Client: My target is a Rieske (2Fe-2S) protein from Paenibacillus: MKRYLVAKSSDLPEGGRKLADVNGVQIGLFRLGEDYYAWRNMCPHMAAPACRGEVCGTRLPSMVYEYDYGMEGQVLRCPWHGWEFDLRTGRHLVDANVKLIGYKVETEQDQIYVWAP

The starting antibody Fv, numbered sequentially along each chain, is: VH: QVQLVQSGAEVKKPGASVKVSCRASGYTGRYSVYSWVRQAPGQGLEWMGWIFPSTGYSDYSQKLQGRVTMTTDTSTNTVYMELRTLQSDDTAVYYCARESAPPPPSPKGESEEVWGQGTTVTVSS VL: DVVMTQSPLSLPVTLGQPASISCRSSQSLDDPDFPTILNWFQQGPGQSPRRLIYKVSNRDSGVPDRFSGSGSGTDFTLKISRVEAEDVGVYYCMQMWGGKFTFGGGTKVEIK

Predicted complex (target, then binder):
Amino acid sequence: MKRYLVAKSSDLPEGGRKLADVNGVQIGLFRLGEDYYAWRNMCPHMAAPACRGEVCGTRLPSMVYEYDYGMEGQVLRCPWHGWEFDLRTGRHLVDANVKLIGYKVETEQDQIYVWAP
Amino acid sequence: QVQLVQSGAEVKKPGASVKVSCRASGYTGRYSVYSWVRQAPGQGLEWMGWIFPSTGYSDYSQKLQGRVTMTTDTSTNTVYMELRTLQSDDTAVYYCARESAPPPPSPKGESEEVWGQGTTVTVSS
Amino acid sequence: DVVMTQSPLSLPVTLGQPASISCRSSQSLDDPDFPTILNWFQQGPGQSPRRLIYKVSNRDSGVPDRFSGSGSGTDFTLKISRVEAEDVGVYYCMQMWGGKFTFGGGTKVEIK
């Protein structure tokens, strides 16, 4: 495992993302509040570029004749088939056994690092 | 139920550009990808690139990088492929293909794939 | 780029007999964390292509069960258990690696 510099915090605004090539693997780095999350740019369904998808919310379970929308800014939606992942955990919202491949993120001052093989 | 109708045949001179359209008709779900594939006379299929209308993200084959641009017009359900600096070996039938799936929570991803009829582009001096 | 090599280039078959088409990649398509992306397409005479098989062995909707796909690593096979007249055409494998797709050169299936 090696640590790779992928971004400066000044270059990554709130709710923003940056794609980086880390040792031949493309990784999406996402900012949510004071935390950062790194996911492999590969949807587990068909290997689509998941990190090129929309960051959005999702429709929550609701009563008949109601519409509940939540998790705004916390959902990554694959651009190919619309699979939705919790951006903080990488888990598919419907089948939690399906997940994105994640990487440990470290910050030092204004520098953001990702741990990868 | 979805049908893809492509623009008509084109004859171009070397150095020119061509822009082929691909219009989806019928009900079009929100989540789809369009691919462009070409086939030179008597030859096999060649993948050119893909575009995701939901975000506008596109990517291209290494061979064509820099010469091809794919765009969308979501108001008309149309995608475009523009190939620049044409040469005689760009003579081919150009196909668009669309793949779509129902939105979540459809877990198994029953997808539908449809191809356009093809657009013949001839590049001759 | 990953190069896909198909064999044979031409495959004359007798109606009702099996057919087997091979596809070999220039590198392994196995990923320890993801299913292998290797698809098969059929193109009838004068027609647009259509996908038959996705992710090595999964048939698309409406594809007869006489078509089957298998393989791993660098070697993949499409089999037709009993060839019918409608199966005439050119068959292509296609892989995806790193977001880039490449087709094999094609195998022409003909009734002899």
């Amino acid at each position: 495992m090696k640590r790779y510099l992928v971004a400066k915090s000044s270059d990554l605004p709130e709710g923003g993302r940056k794609l980086a090539d880390v040792n031949g693997v493309q990784i999406g780095l996402f900012r949510l509040g004071e935390d950062y999350y790194a996911w492999r740019n590969m949807c587990p369904h068909m290997a689509a570029p998941a990190c090129r998808g929309e960051v959005c919310g999702t429709r929550l379970p609701s009563m008949v004749y109601e519409y509940d929308y939540g998790m705004e800014g916390q959902v990554l939606r694959c651009p190919w088939h619309g699979w939705e992942f919790d951006l903080r955990t990488g888990r598919h919202l419907v089948d939690a056994n399906v997940k994105l491949i994640g990487y440990k993120v470290e910050t030092e001052q204004d520098q953001i690092y990702v741990w990868a093989p | 139920q979805v049908q893809l109708v492509q623009s008509g045949a084109e004859v171009k001179k070397p150095g020119a550009s061509v822009k082929v359209s691909c219009r989806a008709s019928g009900y079009t779900g929100r989540y789809s990808v369009y691919s462009w594939v070409r086939q030179a006379p008597g030859q096999g299929l060649e993948w050119m690139g893909w575009i995701f209308p939901s975000t506008g993200y596109s990517d291209y084959s290494q061979k064509l990088q820099g010469r091809v641009t794919m765009t969308t017009d979501t108001s008309t359900n149309t995608v475009y492929m523009e190939l620049r600096t044409l040469q005689s070996d760009d003579t081919a039938v150009y196909y668009c293909a669309r793949e779509s799936a129902p939105p979540p929570p459809s877990p198994k991803g029953e997808s539908e794939e449809v191809w356009g009829q093809g657009t013949t582009v001839t590049v001759s001096s | 780029d990953v190069v896909m090599t198909q064999s044979p280039l031409s495959l004359p078959v007798t109606l009702g007999q099996p057919a087997s088409i091979s596809c070999r990649s220039s590198q392994s398509l196995d990923d320890p964390d993801f299913p292998t992306i290797l698809n098969w397409f059929q193109q009838g005479p004068g027609q647009s292509p259509r996908r038959l098989i996705y992710k090595v062995s999964n048939r698309d909707s409406g594809v007869p069960d006489r078509f089957s796909g298998s393989g791993s690593g660098t070697d993949f096979t499409l089999k037709i258990s009993r060839v019918e007249a409608e199966d005439v055409g050119v068959y292509y494998c296609m892989q995806m690696w790193g977001g880039k797709f490449t087709f094999g050169g094609g195998t022409k299936v003909e009734i002899k």

Consultant: Every structure and effect here is a computed prediction, with no binding measurements behind it.

Client: What happens with VH tyrosine 31 to glutamine and VL phenylalanine 34 to leucine?

Consultant: Tyr31 hydrogen-bonds to target Arg77 and lies against His81 and Gly82, while Phe34 covers target Met42, Cys43, Pro44, Ala47 and Ile101. The predicted effect is neutral, so the starting design remains our template. Gln31 keeps the Arg77 bond and adds bonds to the target backbone at Cys78 and Pro79, and Leu34 meets Arg40 and Met42. New contacts may offset lost aromatic packing.

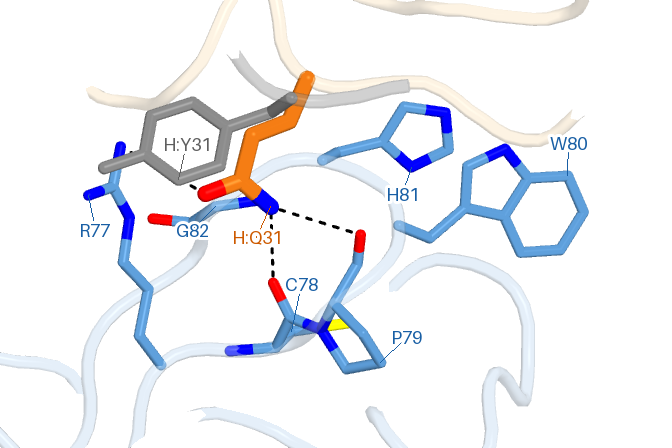
VH tyrosine 31 to glutamine near target Arg77 to Gly82, with the old side chain gray, the new one orange and the target blue. Here and below, any dashes link polar atoms that lie close in one sampled model; a bond that most other predictions lack is treated as absent in the text.

Client: And VH tyrosine 31 to aspartate with VH valine 33 to glycine?

Consultant: Tyr31 has those same partners, and Val33 rests on target Trp80. This design is predicted to bind more tightly and becomes the template. Asp31 forms a salt bridge with Arg77, Gly33 only grazes Trp80, and VH Glu99 now packs against target His81. Charge pairing or extra room around Trp80 could be responsible.

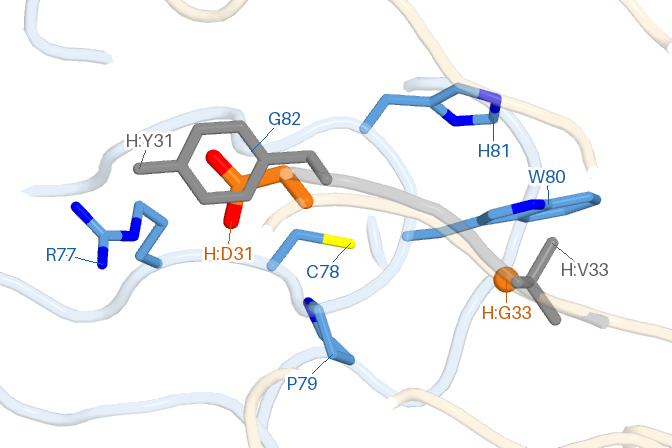
VH tyrosine 31 to aspartate and valine 33 to glycine, near target Arg77, Trp80 and His81.

Client: What about VH serine 100 to phenylalanine plus VL aspartate 33 to asparagine?

Consultant: Ser100 brushes target Trp80 and His81, and Asp33 sits against target Ile101. The predicted effect is strongly negative, with no reliable placement of the antibody. A large ring may not fit at 100, though the VL mutation could contribute.

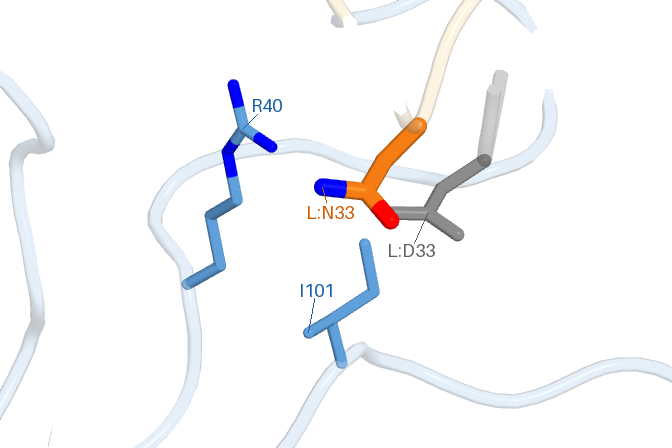
VL aspartate 33 to asparagine, with target Arg40 and Ile101.

Client: Suppose we change only VH tyrosine 57 to aspartate?

Consultant: The tyrosine lies against target Pro49 and Arg52. Its replacement is predicted to bind much more weakly. Yet Asp57 and VH Asp59 both form salt bridges with Arg52, which also gains contacts with VH Trp50 and Ser58. These apparently cannot replace the ring's packing; exposed salt bridges often contribute little because water competes for the charges.

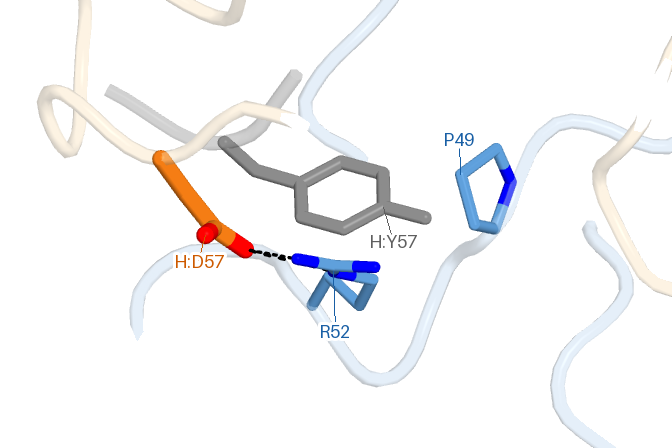
VH tyrosine 57 to aspartate, beside target Pro49 and Arg52.

Client: How does VH lysine 108 to glutamate fare?

Consultant: Lys108, in CDR-H3, has no consistent target contact in this template. The predicted effect is neutral, and we keep lysine. Glu108 just skims target His45, so charge here seems to matter little.

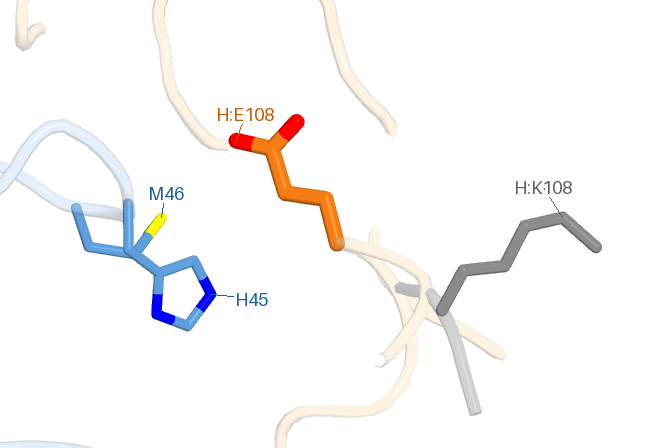
VH lysine 108 to glutamate near target His45 and Met46, with the old binder superimposed on the new pose.

Client: Take VH glycine 33 to proline with VH threonine 55 to glutamate.

Consultant: Gly33 is at the edge of target Trp80, and Thr55 leans on target Gly53. Much weaker binding is predicted, and the model finds no convincing pose. Proline could distort CDR-H1, or the glutamate could be repelled by target Glu54.

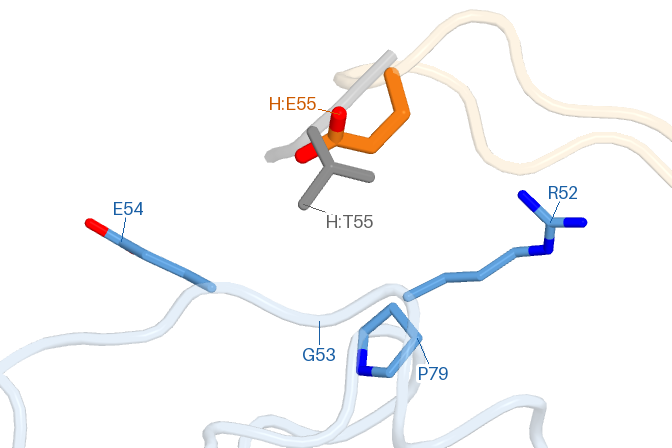
VH threonine 55 to glutamate, near target Arg52, Gly53, Glu54 and Pro79.

Client: What if we reverse an earlier mutation, taking VH aspartate 31 to tyrosine?

Consultant: Asp31 pairs with target Arg77 and contacts His81 and Gly82. Predicted binding is about the same, so aspartate stays. Tyrosine packs against these same residues, while VH Arg30 loses a salt bridge to target Glu54. Since either residue serves at 31, Gly33 probably accounts for the earlier gain.

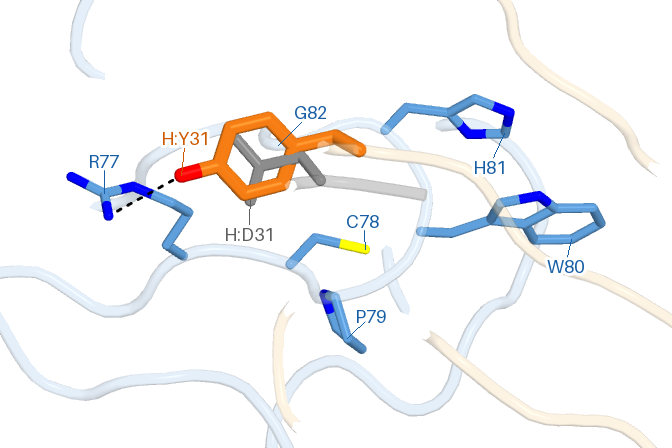
VH aspartate 31 to tyrosine, beside target Arg77, His81 and Gly82.

Client: And VH glycine 33 to histidine alongside VH threonine 55 to aspartate?

Consultant: Their target neighbors are Trp80 and Gly53, respectively. The predicted effect is sharply negative, leaving no trustworthy pose. Like the proline and glutamate pair, this combines more bulk at 33 with an acid at 55, so crowding and repulsion remain inseparable explanations.

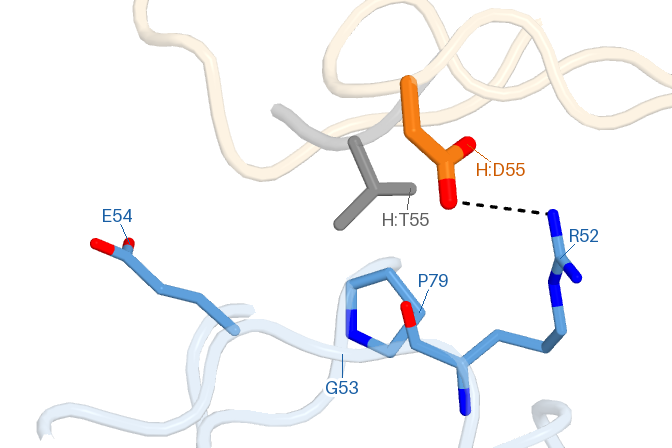
VH threonine 55 to aspartate, near target Gly53 and Glu54.

Client: What does VH threonine 55 to valine do alone?

Consultant: Thr55 contacts target Gly53. With valine, the antibody is predicted to bind more tightly, giving us a new template. Val55 keeps Gly53 and reaches target Pro79. Exchanging a hydroxyl for a methyl preserves the shape and probably suits the proline's nonpolar ring.

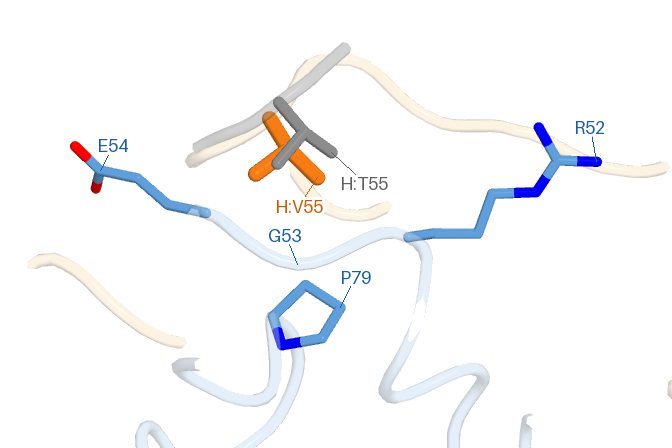
VH threonine 55 to valine, with target Gly53 and Pro79.

Client: How about VH serine 54 to glycine and VH serine 100 to histidine?

Consultant: These serines lightly touch target Pro79 and His81, respectively. The predicted effect is negative, so both are retained. Gly54 loses its contact, and His100 still only grazes His81. Such small contact changes explain little; a looser CDR-H2 or crowding at 100 is possible.

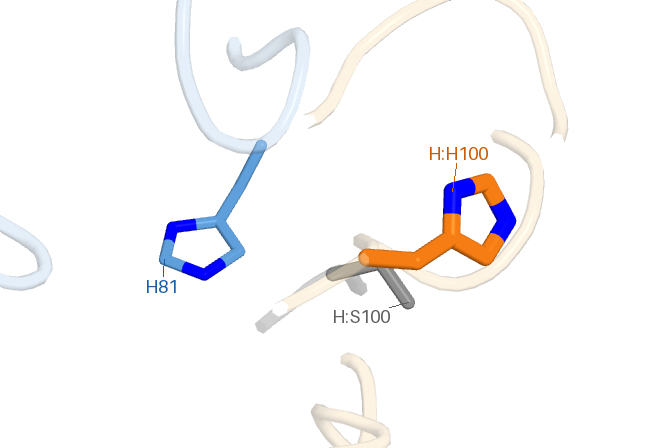
VH serine 100 to histidine, beside target His81.

Client: Consider VH tyrosine 57 to isoleucine with VL lysine 55 to tryptophan.

Consultant: Tyr57 spans target Pro49 and Arg52. Lys55 hydrogen-bonds to the backbone of target His45 and lies along Met46. This pair is predicted to bind far more weakly. Ile57 keeps only Arg52, and Trp55 only Met46. VH Ser54 gains a bond to the target backbone at Pro79, but VH Asp31 loses target Gly82 and VL Met96 loses target Ala47. Losing Pro49 echoes the Asp57 design, although the missing His45 bond may also matter.

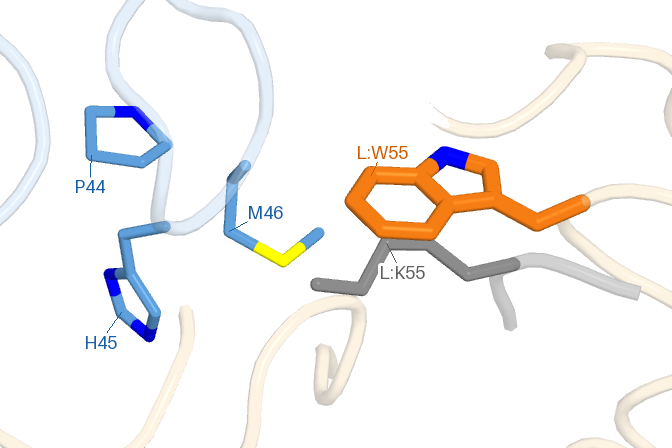
VL lysine 55 to tryptophan, near target Pro44, His45 and Met46.

Client: What is the effect of VH phenylalanine 52 to glutamate?

Consultant: Phe52 nestles against target Pro49, Pro79 and Trp80. The predicted effect is severely negative, and no dependable complex emerges. A charged group is probably a poor substitute for an aromatic ring on this hydrophobic patch.

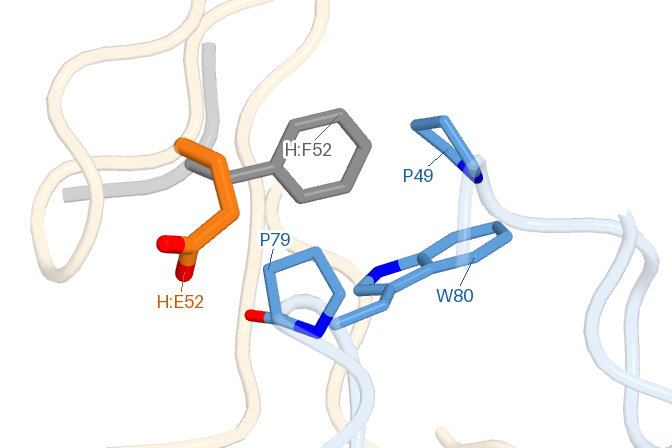
VH phenylalanine 52 to glutamate, superimposed on the earlier pose, with target Pro49, Pro79 and Trp80.

Client: And VH arginine 30 to lysine together with VL aspartate 33 to histidine?

Consultant: Arg30 pairs with target Glu54 but sits near the like-charged Arg77; Asp33 contacts target Ile101. Predicted binding is essentially unchanged, as is the template. Lys30 stays near Arg77 without the salt bridge, His33 hardly reaches Ile101, and VL Phe34 loses target Ala47. A new backbone bond between VH Ser32 and target Pro79 may compensate.

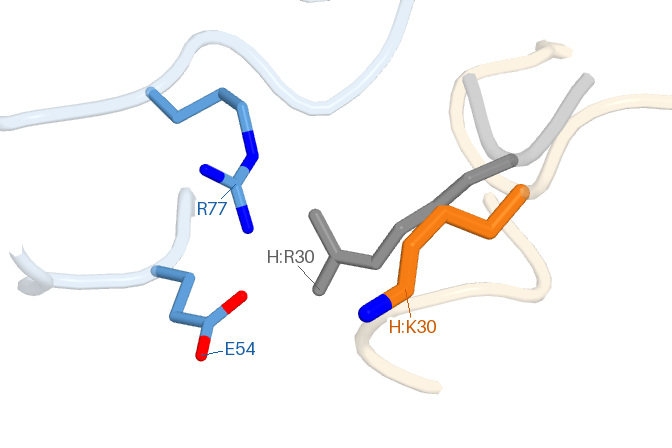
VH arginine 30 to lysine, with target Glu54 and Arg77.

Client: What about VH phenylalanine 52 to valine and VL aspartate 33 to serine?

Consultant: Phe52 covers the target's Pro49, Pro79 and Trp80 patch, and Asp33 meets Ile101. The design is predicted to bind much more weakly, with no credible pose. Valine may be too small for the patch despite being hydrophobic, though Ser33 cannot be cleared.

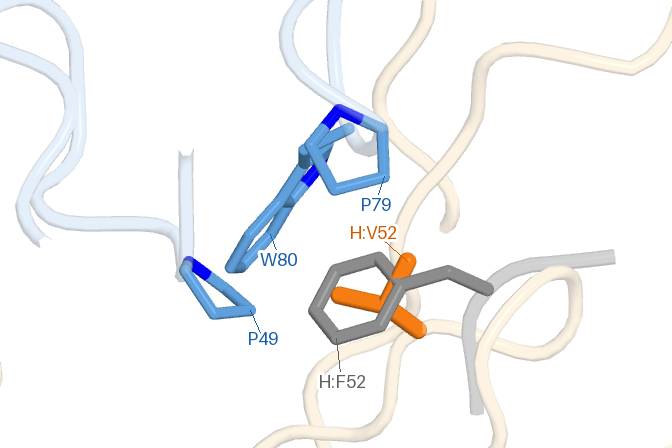
VH phenylalanine 52 to valine, beside target Pro49, Pro79 and Trp80.

Client: Suppose we combine VH lysine 108 to proline with VL phenylalanine 34 to glycine?

Consultant: In the current template, Lys108 forms a salt bridge with target Asp95, and Phe34 covers target Met42 to Pro44, Ala47 and Ile101. The predicted effect is positive, and both mutations join the template. Pro108 has no lasting contact, and Gly34 merely brushes Arg40 and Met42. Meanwhile VL Pro35 settles on target Met42, and VH Val55 reaches target Glu54. The contacts don't readily explain the gain; a stiffer CDR-H3 or a relaxed CDR-L1 might.

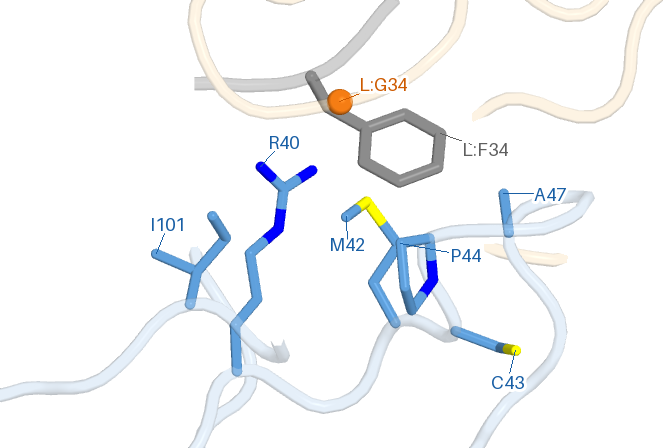
VL phenylalanine 34 to glycine, near target Arg40, Met42, Pro44, Ala47 and Ile101.

Client: How do VH arginine 30 to lysine and VH serine 111 to leucine work together?

Consultant: Arg30 pairs with target Glu54 and presses against Arg77, while Ser111 scarcely reaches target His81. Tighter binding is predicted, so this becomes the template. Lys30 holds the salt bridge and remains near Arg77 without packing against it. Leu111 contacts target Met46 and His81. Added hydrophobic packing is a plausible cause, but leucine never appears without the lysine.

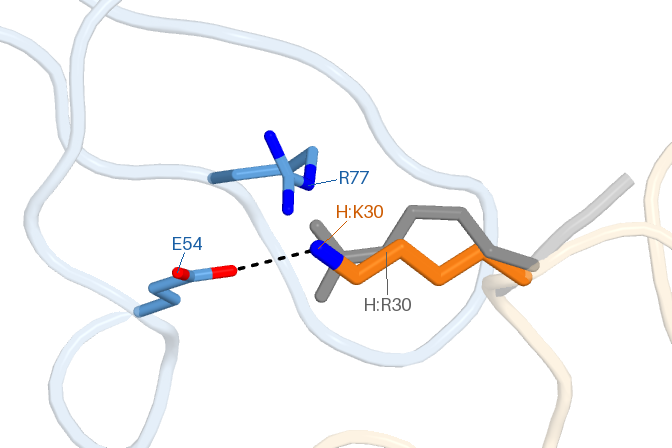
VH arginine 30 to lysine, shown with target Glu54 and Arg77.

Client: And VH phenylalanine 52 to tyrosine with VH alanine 101 to glutamine?

Consultant: Phe52 sits on target Pro49, Pro79 and Trp80, and Ala101 is in glancing contact with target His81. The predicted effect is strongly negative. Tyr52 keeps the same partners, and Gln101 packs against His81 and hydrogen-bonds to target Trp83, but VH Val55 loses Pro79. The added hydroxyl or the longer glutamine may disturb the fit; the contacts alone leave so large a drop unexplained.

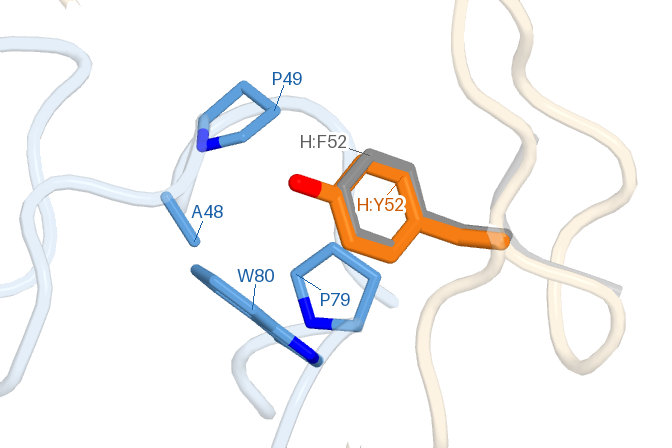
VH phenylalanine 52 to tyrosine, with target Ala48, Pro49, Pro79 and Trp80.

Client: Which design is best overall, and what does this target want?

Consultant: The best carries VH Lys30, Asp31, Gly33, Val55, Pro108 and Leu111, plus VL Gly34. It has a confidently modeled interface and is predicted to bind much more tightly than the starting design: VH: QVQLVQSGAEVKKPGASVKVSCRASGYTGKDSGYSWVRQAPGQGLEWMGWIFPSVGYSDYSQKLQGRVTMTTDTSTNTVYMELRTLQSDDTAVYYCARESAPPPPSPPGELEEVWGQGTTVTVSS VL: DVVMTQSPLSLPVTLGQPASISCRSSQSLDDPDGPTILNWFQQGPGQSPRRLIYKVSNRDSGVPDRFSGSGSGTDFTLKISRVEAEDVGVYYCMQMWGGKFTFGGGTKVEIK

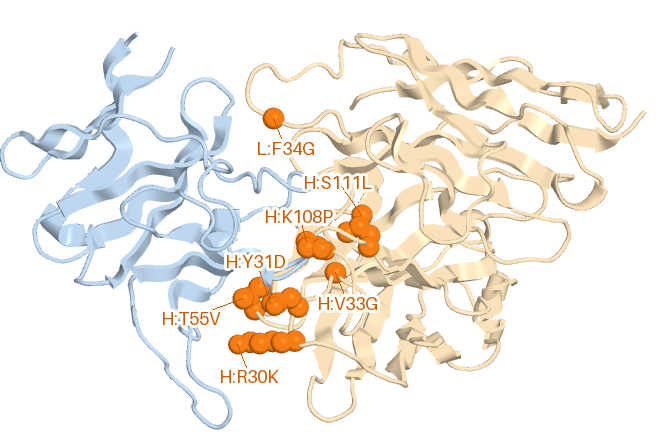
The final complex, with the target pale blue, the binder pale orange and side chains that differ from the start as orange spheres.

Consultant: The predictions favor aromatic and nonpolar cover for target Pro49, Pro79 and Trp80, supplied by VH Trp50, Phe52, Tyr57 and Val55, with glycine at VH 33. Target Met46 and Ala47 take hydrophobic partners, including VH Leu111 and VL Ile37, Tyr54 and Met96.

Polar contacts complete the interface: VH Glu99 with target Trp80 and His81, VL Lys55 with the His45 backbone, VH Lys30 with Glu54, and VL Asp31 with Arg40. Target Arg77 accepts either aspartate or tyrosine at VH 31.

The predictions argue against putting an acid in place of the ring at VH 52 or 57, even for new salt bridges. More tentatively, because these mutations come only in pairs, they disfavor other replacements at 52 and 57, bulk at VH 33 or 100, and acids at VH 55.